# Fitting a helical minibinder to a DUF488 protein

How does a small helical protein grip a surface where charged side chains sit among aromatic rings? Charges need partners, rings need cover, and much of this site lies on loops. Our target is a DUF488 domain-containing protein from Pseudomonadota.

Target sequence: MKTSYFAKYKNGDGAISIATYPPRYLRGKIVSYPPLAPQFNFRIPYDEYVVKYQEQLSKLDPQKVWDDLHQLANGAEPVLLCYEAPPFDKVNFCHRFMAAEWLEKELGAKIIEWTPNTYQYKDWK

Starting binder, 88 residues: MSLKELEEYEEMLDELEDMAEDGKISAKQAKKALKQIVKMAMKAAPEYKKYLKRLLQRIDREESDDAEDYIQFIHIMDEFVYDAKQNQ

Backbone model:
């Protein structure tokens, strides 16, 4: 399983949106997984955001989330997508890293941010 | 903001994204245009000022020489505009 962001991951294979609203060009086209999208006002400061998102994750079964994501990816490796490009800090943050850390901690999984060096950007058009 | 204003933002964001993808503007031009759009939104929607100020900080810190590296912020603004339309 990997993470990335909409402006970078253009292949579509295994792409799963965990944003509250996917970008307009992908609406009705991208598979979404709402349980990992923020279920609260996500336009709040980092310290509040972390608390609310960790509370949301605490109510989920990590094995069920994992199985659901692999089913939605339909044989591809799941790639969890939202908006923000790394590096992250208190000004620039994304819940996809919090979700990835949670799955790693709960399941012993290894989840990495997808990079262009793995796939040539233009080869995906 | 009005629905007409929100649709005008969508058009500006689409045009800026197209120009960045097509190599028709520099990174410096993309950054400047994007900062202007966010500042206009801050003035038009003061209830979102804290959020948009944080976004402006992130844009201002971006030092890439590639105009396409600013598309993430265009997408973030697109989500903001869509959410604002839902709260009309």
């Amino acid at each position: 399983m990997k993470t990335s962001y909409f402006a970078k991951y253009k292949n579509g294979d295994g792409a799963i949106s965990i944003a509250t609203y996917p970008p307009r060009y992908l609406r009705g086209k991208i598979v979404s997984y709402p349980p990992l999208a923020p279920q609260f006002n996500f336009r709040i400061p980092y310290d509040e955001y972390v608390v609310k998102y960790q509370e949301q994750l605490s109510k989920l079964d990590p094995q069920k989330v994992w199985d659901d994501l692999h089913q939605l990816a339909n044989g591809a490796e799941p790639v969890l997508l939202c908006y923000e490009a790394p590096p992250f800090d208190k000004v620039n943050f994304c819940h996809r890293f919090m979700a990835a850390e949670w799955l790693e901690k709960e399941l012993g999984a290894k989840i990495i941010e997808w990079t262009p060096n793995t796939y040539q950007y233009k080869d995906w058009k | 903001m009005s629905l007409k204003e929100l649709e005008e933002y969508e058009e500006m964001l689409d045009e800026l994204e197209d120009m960045a993808e097509d190599g028709k503007i520099s990174a410096k031009q993309a950054k400047k245009a994007l900062k202007q759009i966010v500042k206009m939104a801050m003035k038009a929607a003061p209830e979102y000022k804290k959020y948009l100020k944080r976004l402006l900080q992130r844009i201002d810190r971006e030092e890439s020489d590639d105009a396409e590296d600013y598309i993430q912020f265009i997408h973030i603004m697109d989500e903001f505009v869509y959410d604002a339309k839902q709260n009309q």

All structures and binding outcomes here are computed, not measured. Each trial makes one or more swaps in the working design, the best binder so far.

## E10K and D83L

How does this pair fare against the starting binder? Far worse, by prediction. In helix 1, binder E10 lies against target R24. In helix 4, binder D83 hydrogen-bonds to target Y21 and forms a salt bridge with R43. The variant has no reliable pose, plausibly because both arginines lose an acidic neighbour, though we cannot separate the swaps.

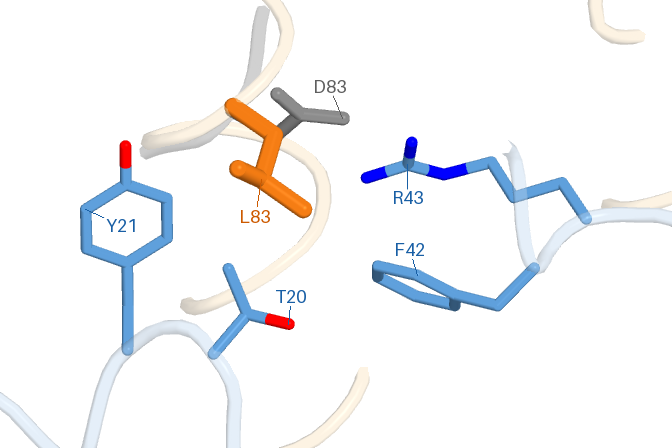
D83L near target Y21, F42 and R43, with the old side chain gray, the new one orange and target residues blue. Here and below, any dashes link polar atoms that lie close in one sampled model; the discussion ignores those that don't recur across predictions.

## E21L

What is the verdict on E21L? Neutral: predicted binding is about the same. Glutamate and leucine alike only graze target K10 from helix 1, so little seems at stake. We keep E21.

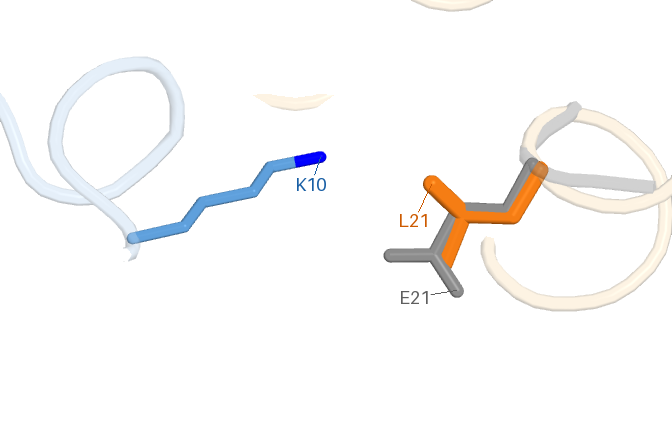
E21L beside target K10.

## E21K and R58D

Do these charge reversals gain or lose affinity? They are predicted to lose a great deal. Binder E21 is peripheral, whereas R58, in helix 3, rests against target N92. Aspartate is shorter and may be unwelcome near the target's acids, but with no convincing pose and both swaps present, that is conjecture.

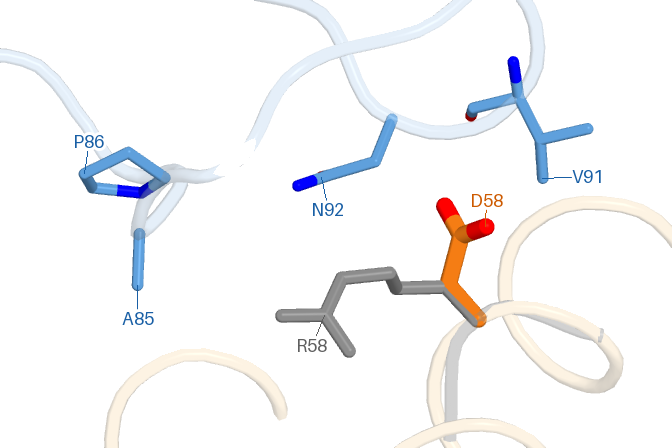
R58D near target V91 and N92, with the variant laid onto the earlier pose.

## D14V, Y51F, R54H and E79V

How does this set compare? It is predicted to fare far worse. Binder D14 pairs with target R24, Y51 leans on R43, R54 bonds to the I44 backbone, and E79 nestles against Y21, F42 and Y83. These polar groups are all removed or replaced together, and no dependable pose remains to show which matters.

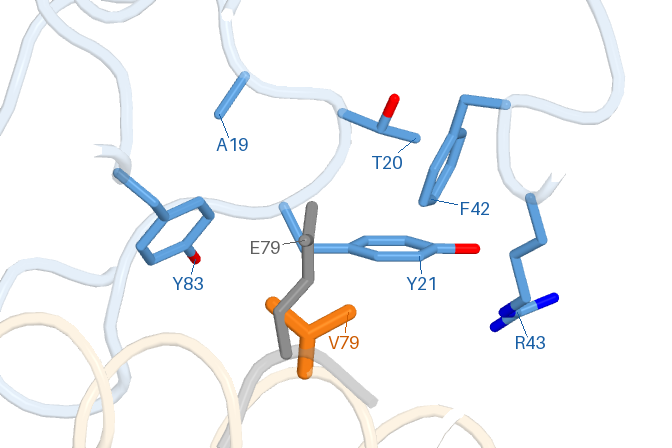
E79V among target Y21, F42, R43 and Y83.

## E10M, D14E, Y51S and R58D

And the verdict here? Strongly unfavourable in the model. The binder gives up an acid beside target R24, a ring against R43 and the arginine on N92, while D14E keeps its charge. The placement becomes uncertain, and no single swap can take the blame.

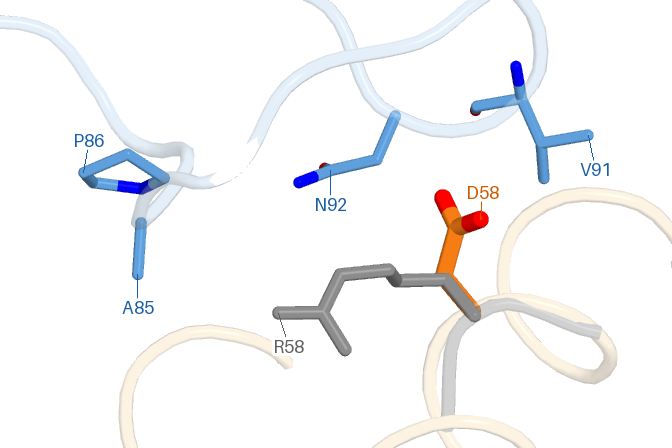
R58D near target V91 and N92, with the variant superimposed on the earlier pose.

## R58K and N87H

Is affinity gained or lost? The prediction is a gain. Binder K58 retains arginine's contact with target N92, adds packing on V91 and forms a salt bridge with E84. Binder R54 also shifts its backbone hydrogen bond from target I44 to R43. Position 87 makes no lasting contact either way, so lysine is the likelier cause, though it is not tested alone. Both swaps enter the working design.

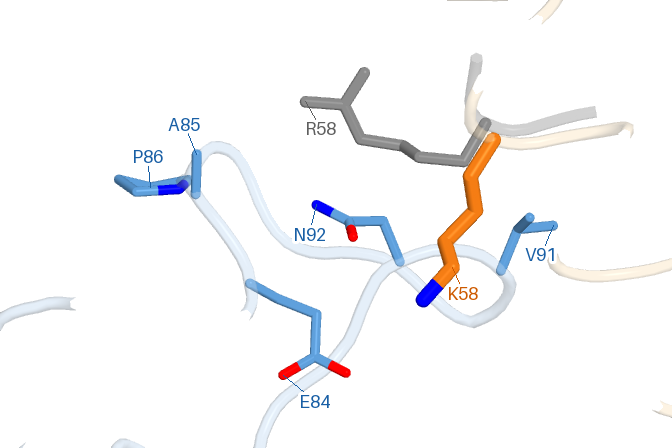
R58K with target E84, V91 and N92.

## E21D, E68L, D78N and E79R

How do these fare against the new working design? Far worse, as computed. Binder positions 21 and 68 contribute little contact, but D78 bridges target R24 and R27, and E79 sits among aromatics. Neutralising one acid and reversing its neighbour probably suits this arginine-rich patch poorly, although no trustworthy pose confirms it.

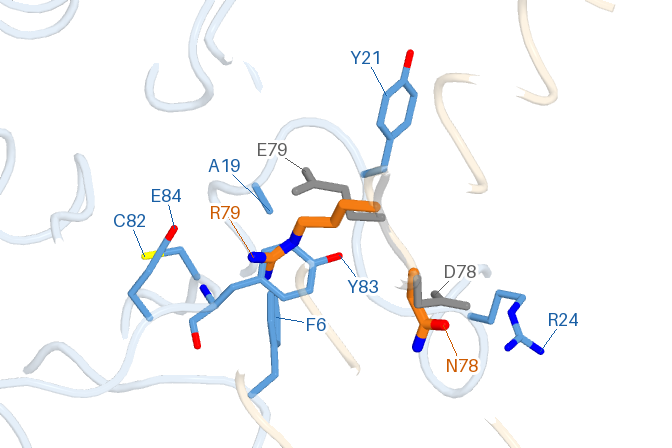
E79R and D78N near target Y21, R24 and Y83, with the variant laid onto the earlier pose.

## D14E, R61M, D66E and D78S

What should we make of this combination? It is unfavourable, with weaker predicted binding. Binder E14 preserves the salt bridge to target R24, and position 66 stays out of steady contact. But M61 gives up arginine's hold on target D89 and V91, S78 lets go of R24 and R27, and binder E10 loses R24 too. The missing charge pairs likely outweigh some new packing elsewhere.

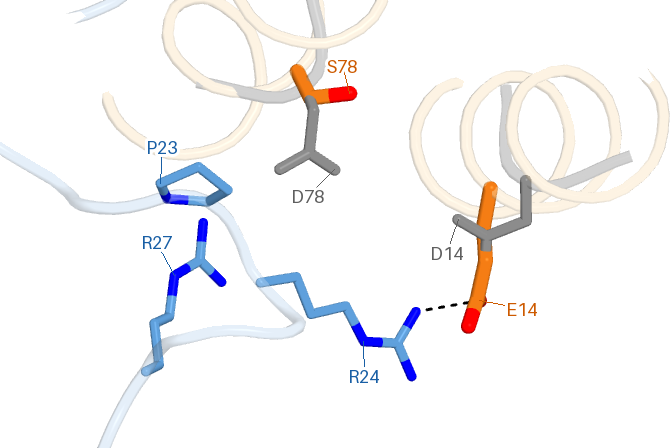
D78S and D14E near target P23, R24 and R27.

## D66P

Does proline in this binder loop gain or lose affinity? It loses heavily in the prediction, leaving no credible pose. D66 has no steady target partner, so contacts do not explain this. Proline restricts the backbone and might disturb the arrangement of the neighbouring helices.

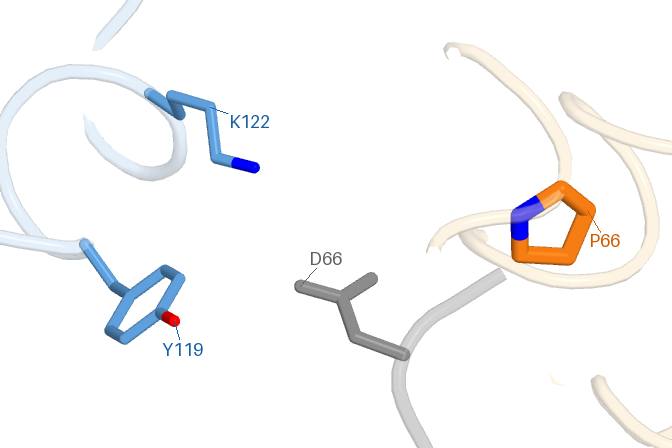
D66P near target Y119 and K122, with the variant placed on the earlier pose.

## K58M, D78W, E79W and H87I

How does a more hydrophobic face fare? Far worse, the model says. Binder K58 can no longer form a salt bridge with target E84 once it is methionine, nor can tryptophan replace D78's pairing with R24 and R27. Lost charge and added bulk are both suspects, but no reliable pose distinguishes them.

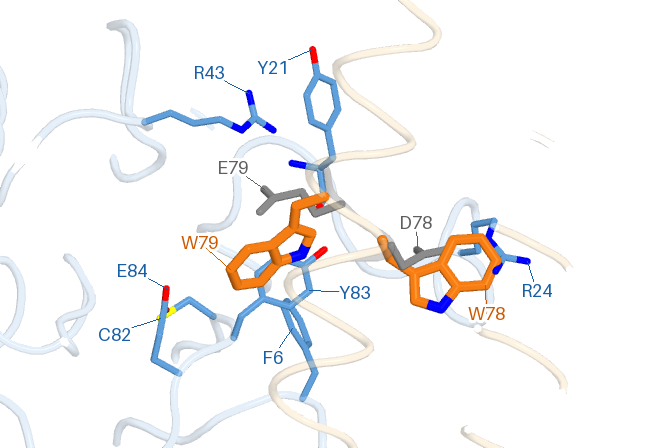
E79W and D78W near target Y21, R24, R43 and Y83, with the variant laid onto the earlier pose.

## Q86G

What is the verdict on glycine near the end of helix 4? Predicted binding is essentially unchanged. The binder loses a glancing touch on target Y21, while its Y48 and Y51 pick up contacts with R43. Q86 seems dispensable, but it stays.

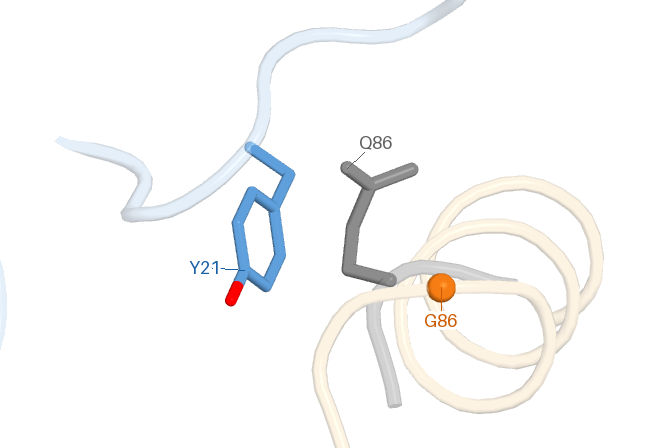
Q86G beside target Y21.

## H75Q

Does this helix 4 swap gain or lose affinity? It gains, by prediction. Histidine packs against target F6, A7, Y25 and Y83, whereas glutamine touches P23 and Y83. Binder E10 also releases R24, so the contacts offer no simple explanation. Perhaps a flexible, neutral amide fits here more easily than a ring. Q75 joins the working design.

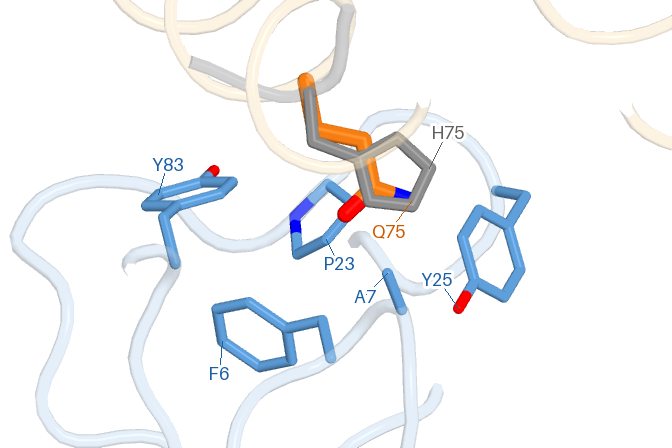
H75Q among target F6, A7, P23, Y25 and Y83.

## R61M, I71V, I76W and E79Y

How does this group compare? Far worse in the calculation, with no settled pose. Binder R61 pairs with target D89, I71 touches A7, I76 covers Y83 and E84, and E79 bonds to the Y21 backbone. Larger rings may crowd helix 4's contact face, but the lost salt bridge could matter as much.

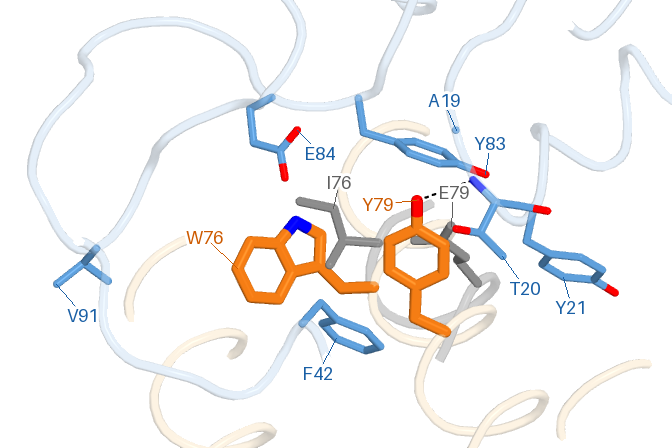
E79Y and I76W near target Y21, F42, Y83 and E84.

## Q75E

What is the verdict on turning the amide into an acid? Unfavourable: modelled binding weakens. Binder E75 gains a hydrogen bond to target Y25 and keeps Y83. Yet binder D78 trades target R27 for R24, and E79 loses its backbone bond to Y21. A charge among these rings may cost more than the new bond repays.

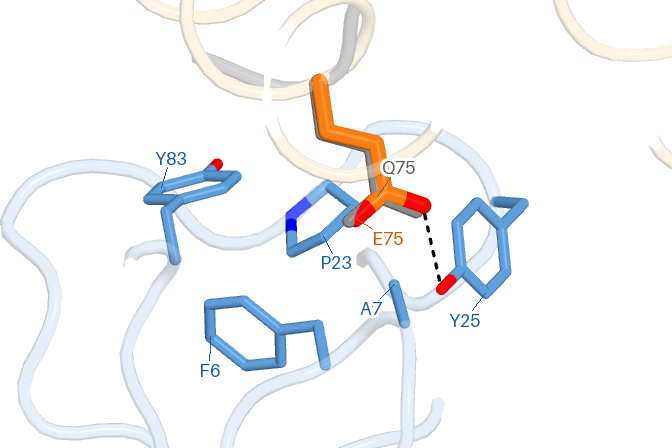
Q75E among target P23, Y25 and Y83.

## D14E, Y48E, K50F and E79D

Do these swaps gain or lose affinity? Together they bring a predicted gain. Binder F50 packs on target I44 and P45, where lysine had no steady contact. The shorter D79 leaves target Y21, keeps Y83 and forms a salt bridge with R43. Binder E14 settles against R24, while position 48 stays unengaged. Elsewhere, binder E10 regains R24 and K58 loses its salt bridge to E84. New hydrophobic packing and a better-placed acid are plausible causes, neither isolated. All the swaps carry forward.

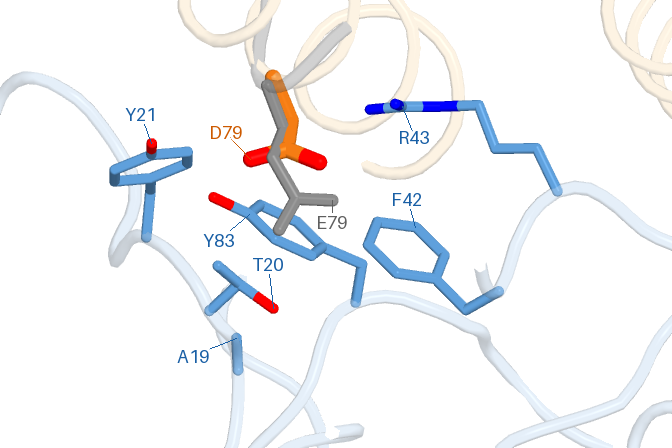
E79D near target Y21, F42, R43 and Y83.

## K58E

How does this lone charge reversal fare? Far worse, by prediction, with no dependable pose. Binder K58 packs on target V91 and N92 and hydrogen-bonds to N92. Glutamate would bring negative charge near target E84 and D89, and repulsion there would also fit the earlier R58D variants. We keep lysine.

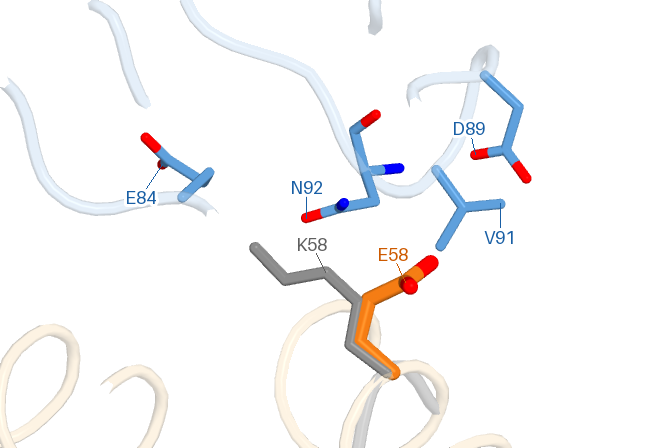
K58E near target E84, D89, V91 and N92, with the variant laid onto the earlier pose.

## What this target wants

The best design carries D14E, Y48E, K50F, R58K, H75Q, E79D and N87H. Its modelled interface is confident, and it is predicted to bind far better than the start.

Final binder: MSLKELEEYEEMLEELEDMAEDGKISAKQAKKALKQIVKMAMKAAPEEKFYLKRLLQKIDREESDDAEDYIQFIQIMDDFVYDAKQHQ

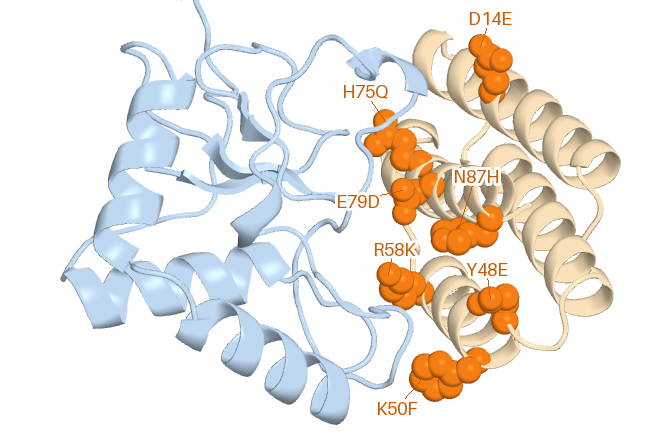
The final complex, with the target pale blue, the binder pale orange and side chains that differ from the start as orange spheres.

The predictions favour matching charge patch by patch. Binder acids at 10, 14, 78, 79 and 83 face target R24, R27 and R43. On helix 3, long basic side chains at 54, 58 and 61 meet the target's I44 backbone and its loop from D89 to F93.

Around these, the models favour F50 on target I44 and P45, I76 on Y83 and E84, and neutral glutamine at 75. Binder positions 21 and 86 tolerate the swaps tried alone.

The clearest things to avoid are glutamate at 58 or 75 and proline at 66, each predicted to weaken binding by itself. Removing the charge at 61 or 78, or placing bulky rings at 76, 78 or 79, also looks unfavourable, though that evidence comes only from combined swaps.